Researcher: A tryptophan sits on one of the helices that form this site. The target is the adenylyltransferase and sulfurtransferase uba4 from Notothenioidei, possibly just one domain of it, and the design is an 89-residue minibinder.

Target sequence: MAGDKEKPESSAKLAEEEEMLGELKRERSGAQSAFTRKANILTRTANSSTEEKLKAEWDKFGSEYCNFISANTDYIEALSEADTENSRQQANNVGKMAEDCNQRFAEVEQEVKSFSGPDSLCLN

Starting design: MELSEEQREEFRELKEEIREKLEEHAEELGEEFEEFFEAADDDGYTQSRLARRQQFFYQFMFKNGYHQNKDWIRLLRLIVRLFKLVFQQ

Backbone model:
Amino acid sequence: MAGDKEKPESSAKLAEEEEMLGELKRERSGAQSAFTRKANILTRTANSSTEEKLKAEWDKFGSEYCNFISANTDYIEALSEADTENSRQQANNVGKMAEDCNQRFAEVEQEVKSFSGPDSLCLN
Amino acid sequence: MELSEEQREEFRELKEEIREKLEEHAEELGEEFEEFFEAADDDGYTQSRLARRQQFFYQFMFKNGYHQNKDWIRLLRLIVRLFKLVFQQ
Repeated sequence: MAGDKEKPESSAKLAEEEEMLGELKRERSGAQSAFTRKANILTRTANSSTEEKLKAEWDKFGSEYCNFISANTDYIEALSEADTENSRQQANNVGKMAEDCNQRFAEVEQEVKSFSGPDSLCLN
Repeated sequence: MELSEEQREEFRELKEEIREKLEEHAEELGEEFEEFFEAADDDGYTQSRLARRQQFFYQFMFKNGYHQNKDWIRLLRLIVRLFKLVFQQ
């Protein structure tokens, strides 16, 4: 077993990279869950909300979307630094998940516009 | 949007940096370059327009595998920063 004590510094660096990847993955997953939750809430309540409440919920939804896109991008960057077959497959998976979230955002945007004027939301 | 003067300056700086990076990737972008370049030059920064630009760029990178390329990821981060500036003010 040639790698047991090959480079203590390299071993510690690999452990730090694994911990960072795990943290970023958890942050991304949390951000995705928050985005999905806000999307579902907004979809269910848009038609019965006042314009003021709808704008407030839209702002929260947009903020969660930004949080997800940012966390997803950070995770993709860390995966590219790892540059392994597993990390490349993960980058493809989370890239597709980002595409699904982008589509969901567009769908929710259209539903919200159908219940209010487009200029009365954070779209101007 | 109601950006502060500091945020408007940051927005302009990000747009210029994005334009420079797009030019560095012009051959890889091919016919899509003009669409991305025009979008980066656009003074319209509504949430809907920026979301669509970010979404289109993500889709382009994913289709071409560029989401695994560090230089493309750096460009994506600039676009995301511009997007956040407008959405999280």

How do the two meet?

Modeller: Mainly through the binder's third and fourth helices and the loop between them. Binder Q47 hydrogen-bonds to that tryptophan, target W58. Every structure and outcome here is computed, a model's opinion with no measurement behind it. Each step makes changes to the binder and is compared with the best design so far, the template.

Researcher: How does the variant with Q55I, Q68E and K70H compare with the template?

Modeller: Its predicted affinity falls far short. I55 still rests against target N102, but cannot hydrogen-bond to target Y65 as glutamine does. E68 loses the hydrogen bonds to target N92 and the R88 backbone, and H70 gives up a salt bridge with target E81. The lost polar contacts may add up, but no change can be singled out.

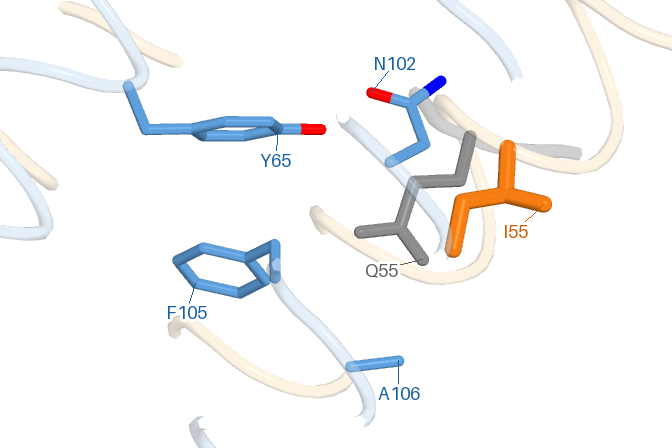
Q55I near target Y65, N102, F105 and A106, with the old side chain gray, the new one orange and target residues blue. Each close-up shows one of several predicted models, with close polar atoms joined by dashes; some don't hold up in repeat predictions, and the text doesn't count them.

Researcher: Is T46S deleterious to binding?

Modeller: No, it is predicted to be neutral. Either residue at this loop position only grazes target N124, so threonine's methyl group probably contributes little. The template keeps T46.

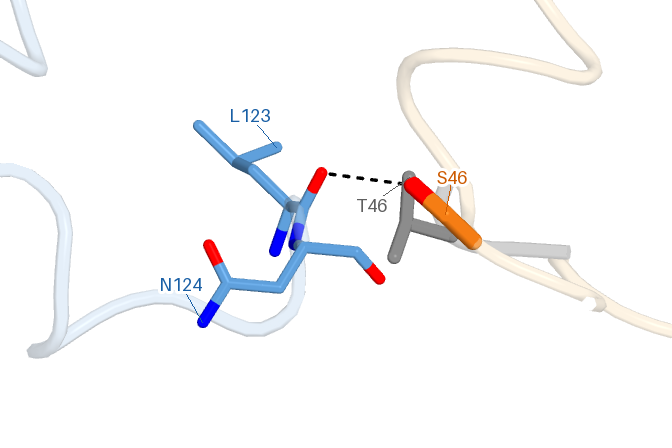
T46S beside target L123 and N124.

Researcher: Does F83Y represent an improvement?

Modeller: No, the model sees a regression. Both rings on the fourth helix lie against target Y65 and C66, while binder K70 loses some packing with target E81. The contacts don't really explain the result, though the added hydroxyl may be awkward to accommodate in a snug, largely nonpolar spot.

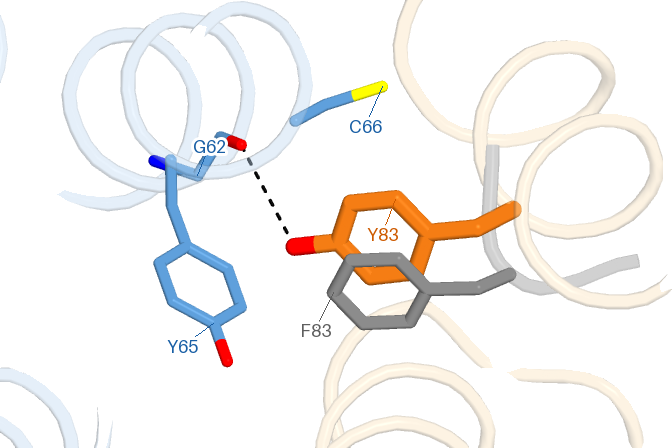
F83Y with target G62, Y65 and C66.

Researcher: Where do Q68N, K70E and R77F together stand against the template?

Modeller: Far below it in predicted affinity. The model cannot place this variant reliably, so its contacts are unknown. In the template, K70 and R77 form salt bridges with target E81 and E77. Replacing these positive residues with an acid and an aromatic ring plausibly spoils the charge match, and the shorter N68 may contribute too.

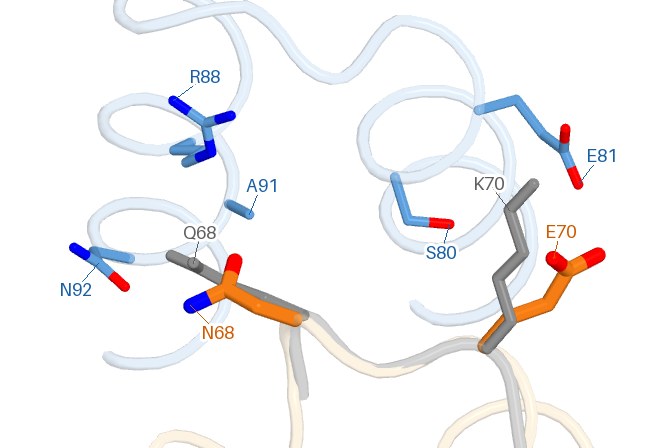
Q68N and K70E, with the variant laid onto the earlier design's pose, near target S80, E81, R88, A91 and N92.

Researcher: Does Q54F harm binding?

Modeller: No, it is predicted to be advantageous, and this variant becomes the template. On the third helix, Q54 hydrogen-bonds to target Y65 and touches target I69. Phenylalanine forfeits the bond but keeps the I69 contact, and I infer that a broad nonpolar ring covers that isoleucine better than an amide does. Elsewhere, binder K84 gains a hydrogen bond to target S70, while binder Y58 loses its contacts with target I69 and T73.

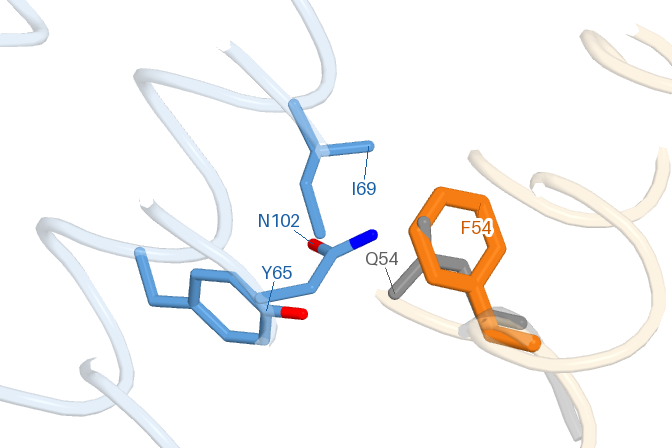
Q54F among target Y65, I69 and N102.

Researcher: Is the combination of S48G, F54K and F83I an improvement?

Modeller: No, it is a large predicted regression, with no dependable binding arrangement. Glycine cannot make serine's hydrogen bond to target E109, and it tends to loosen helices. The other changes take aromatic rings away from the patch around target I69, one in exchange for a charge. Any of these could be responsible.

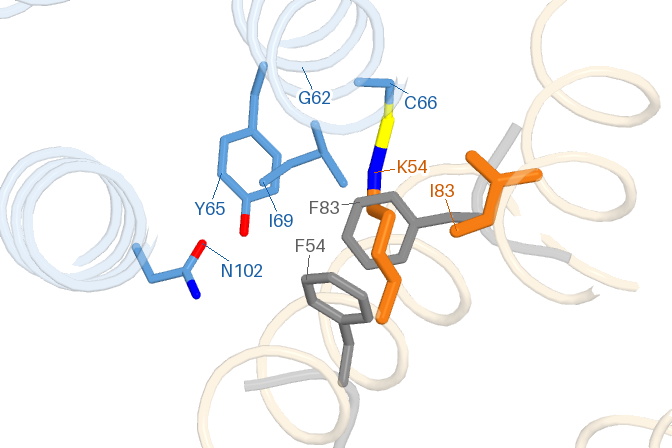
F54K and F83I with target G62, Y65, C66, I69 and N102.

Researcher: How does Q68T compare with the template?

Modeller: It matches it closely in the predictions. In this template, loop residue Q68 simply leans on target R88, and threonine only brushes target S80, A91 and N92. The hydrogen bond from binder K84 to target S70 also goes, at no evident cost. Glutamine seems to offer little in this arrangement, but it stays.

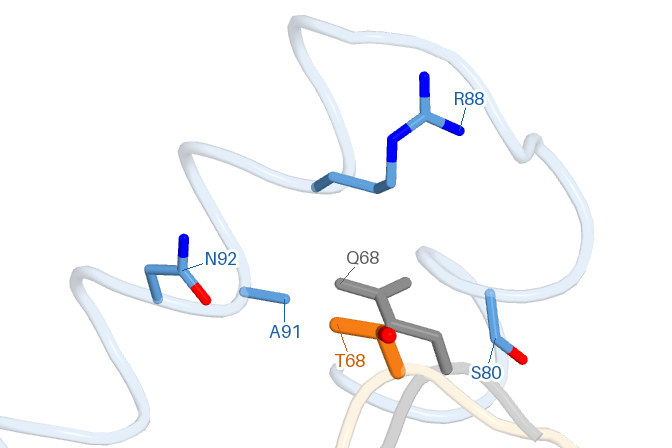
Q68T near target S80, R88, A91 and N92.

Researcher: Are Y58K, Q68M and F83Y deleterious together?

Modeller: Yes, severely so in the model, which finds no trustworthy placement. In the template, binder Y58 hydrogen-bonds to target N72 and lies over target A98 and E99, and a flexible lysine would lack that flat surface. But F83Y is already unfavorable alone in an earlier step, and position 68 changes too, so the tyrosine's share is unknown.

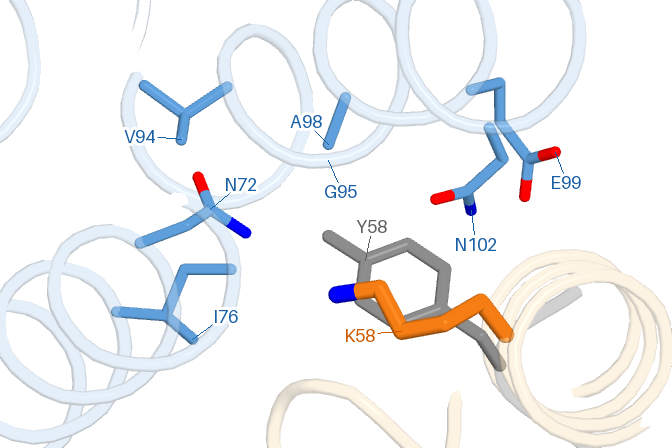
Y58K with target N72, I76, V94, G95, A98, E99 and N102.

Researcher: Do R52E, L76Q and R77K improve binding?

Modeller: Yes, the prediction is an improvement, and all three are carried into the new template. On the fourth helix, Q76 keeps leucine's contact with target T73 and adds a hydrogen bond, which suits a threonine's mixed character. K77 lies along target E77 and keeps that salt bridge, while dropping arginine's bridge to target D74. On the third helix, E52 has no lasting target contact, so the R52 bridge to target E109 is gone. Binder H67 also gains a hydrogen bond to the backbone of target A91. This step alone cannot divide the credit.

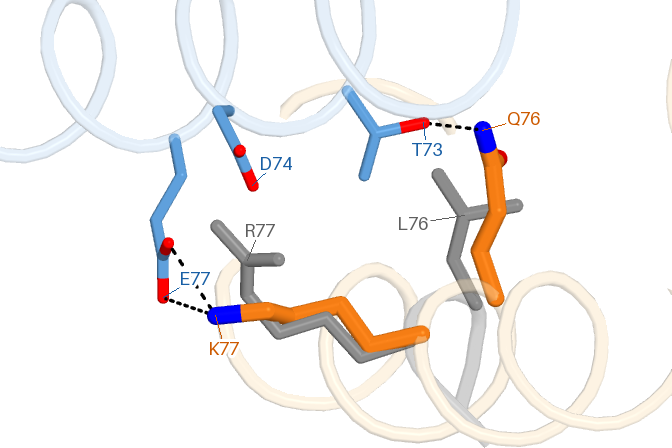
R77K and L76Q facing target T73, D74 and E77.

Researcher: How does F62K measure up to the template?

Modeller: Its predicted binding is far weaker, and the model no longer settles on a complex. Binder F62 covers target N92, G95, K96 and E99. Glycine leaves a shallow hollow on a helix, which a flat ring can fill. Lysine probably fills it poorly and brings a positive charge close to target K96. As a lone change, this points clearly to position 62.

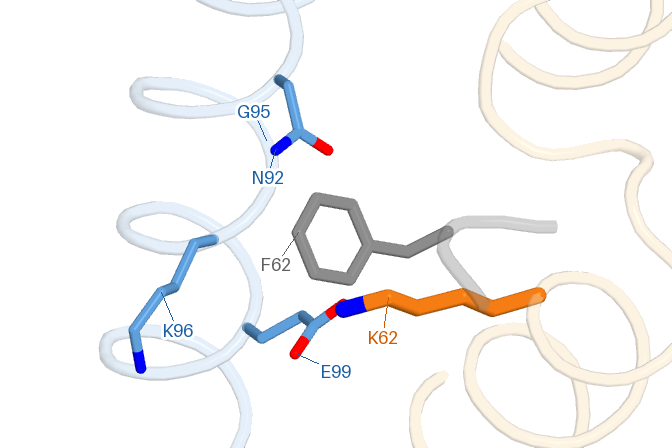
F62K with target N92, G95, K96 and E99.

Researcher: Is Q47P detrimental?

Modeller: No, it comes out neutral in the model. The hydrogen bond to target W58 disappears, and proline makes only glancing contact with target L123. That bond therefore looks dispensable, and proline may be tolerated because it sits at the start of the third helix. The template retains Q47.

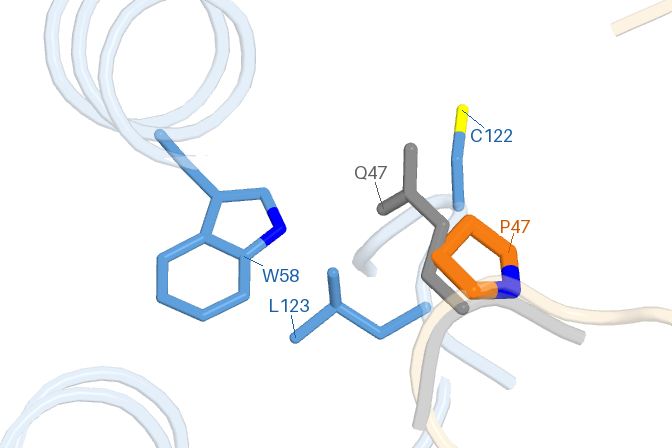
Q47P near target W58, C122 and L123.

Researcher: Does Q68T represent an improvement on the present template?

Modeller: No, here it is a predicted regression. Q68 now rests on target A91 and hydrogen-bonds to target N92. Threonine replaces those contacts with a backbone hydrogen bond to target S80, and its neighbor H67 loses its bond to the A91 backbone. The same change is neutral in the earlier template, so it probably costs more once glutamine's reach is put to use.

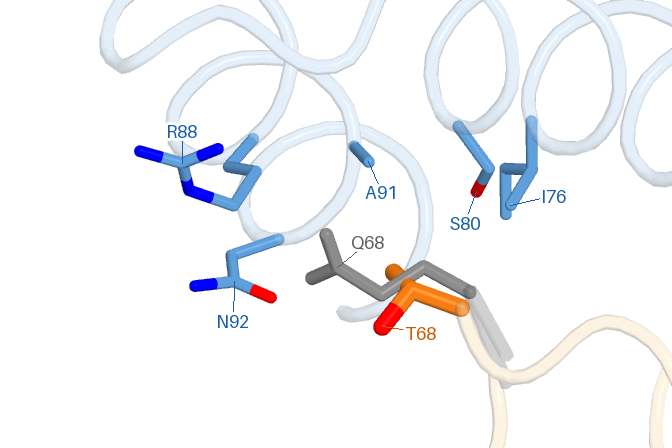
Q68T with target I76, S80, R88, A91 and N92.

Researcher: How does the variant with Q47P, R49I and Q55N compare?

Modeller: It falls far short of the template's predicted affinity. P47 loses the bond to target W58, position 49 has no persistent target contact before or after, and N55 still meets target N102. Binder I73 and K84 slip off target I76 and C66. Since Q47P alone is neutral, suspicion falls on the other changes or the combination, but the contacts explain little of so large a drop.

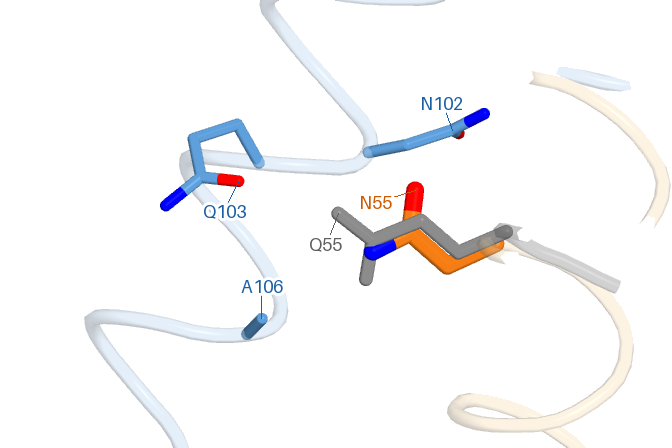
Q55N beside target N102, Q103 and A106.

Researcher: Do Q47Y, F62Q and Q68F hurt binding?

Modeller: Yes, the predicted loss is large. Y47 lies against target W58 and F105, and F68 against target A91 and N92, but Q62 keeps only a faint contact with target K96. Binder positions 67 and 68 both lose their hydrogen bonds to target N92. New rings elsewhere apparently cannot make up for these losses, though their separate effects are unknown.

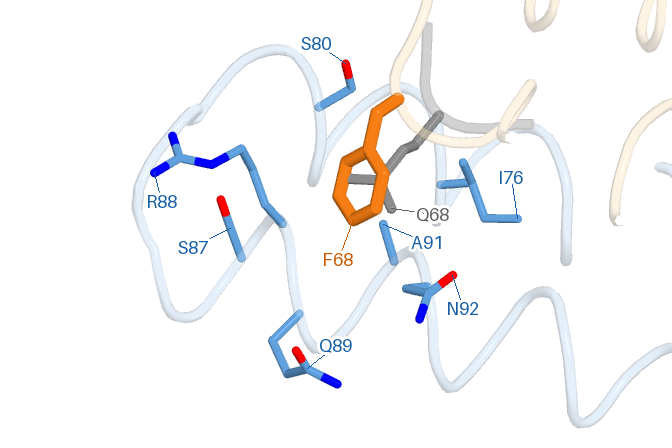
Q68F with target I76, S80, S87, R88, Q89, A91 and N92.

Researcher: Do F62L, Q68I and F87M make for better binding?

Modeller: No, they give a large regression in the model. L62 retains only target E99 from phenylalanine's footprint. I68 touches target A91 and N92 but has no amide for hydrogen bonding, and M87 stays on target G62 while trading F105 for C66. All the new residues are nonpolar, which suggests that hydrophobicity is not enough without the appropriate shape and polar partners.

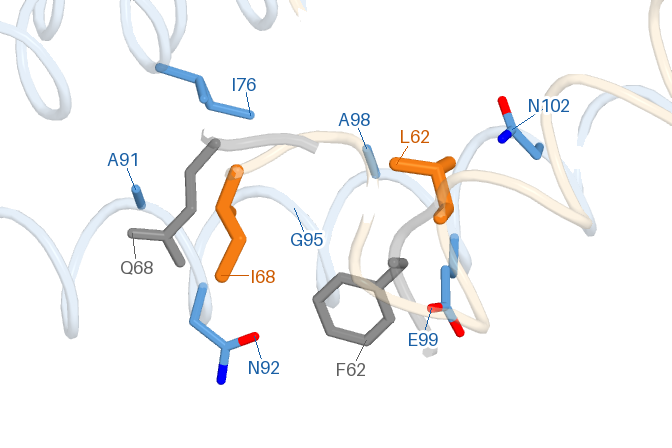
F62L and Q68I with target I76, A91, N92, G95, A98, E99 and N102.

Researcher: How does K77R compare with the template?

Modeller: It is predicted to bind less well. Arginine forms salt bridges with target D74 and E77, and binder K70 regains its bridge to target E81. However, lysine's packing along target E77 is lost, as is that of binder I73 on target I76 and binder Q76 on target T73. I infer that close fit matters more here than extra charge pairs. This isolates one of the earlier combined changes and supports the lysine.

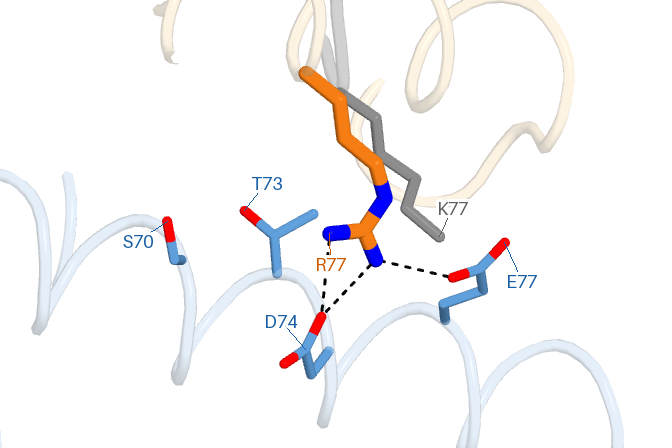
K77R facing target S70, T73, D74 and E77.

Researcher: Are Q68A, I73L and F83G deleterious?

Modeller: Yes, strongly so by prediction. L73 preserves the contacts with target I76 and E77. A68 exchanges glutamine's contacts for a backbone hydrogen bond to target S80, and G83 leaves target Y65 and hardly reaches C66. Losing that ring probably opens a gap and may weaken the fourth helix, although the changes are not separated.

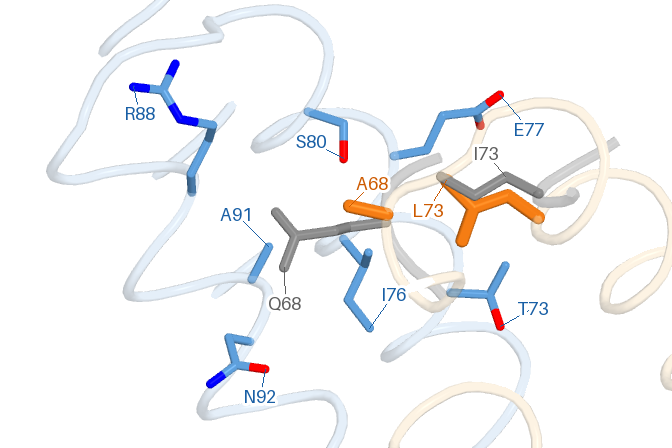
I73L and Q68A with target T73, I76, E77, S80, R88, A91 and N92.

Researcher: Which design is best overall?

Modeller: The one carrying R52E, Q54F, L76Q and R77K. It is predicted to bind far better than the starting design, and the model is confident of its interface.

Final design: MELSEEQREEFRELKEEIREKLEEHAEELGEEFEEFFEAADDDGYTQSRLAERFQFFYQFMFKNGYHQNKDWIRLQKLIVRLFKLVFQQ

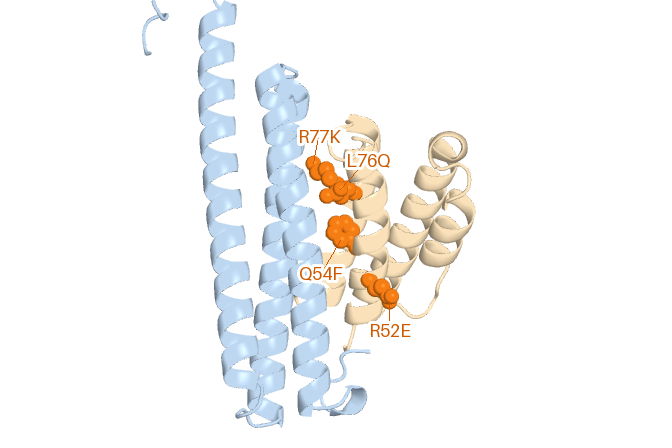
The final complex, with the target pale blue, the binder pale orange and the side chains that differ from the start as orange spheres.

Researcher: What does this target want from a binder?

Modeller: The predictions favor aromatic rings along its helices: binder F54 on target I69, F62 over target G95, and F83 against target Y65 and C66. Binder Y58 and F87 extend that surface, though neither is changed in isolation. Around it, they favor polar side chains that fit closely: binder H67 and Q68 hydrogen-bonding to target N92, Q76 to target T73, and lysine rather than arginine at 77 beside target E77.

Binder positions 46 and 47 appear to tolerate the single changes tried. The predictions argue against lysine at 62, tyrosine at 83, shortening Q68 once it reaches target N92, and adding salt bridges at the expense of packing.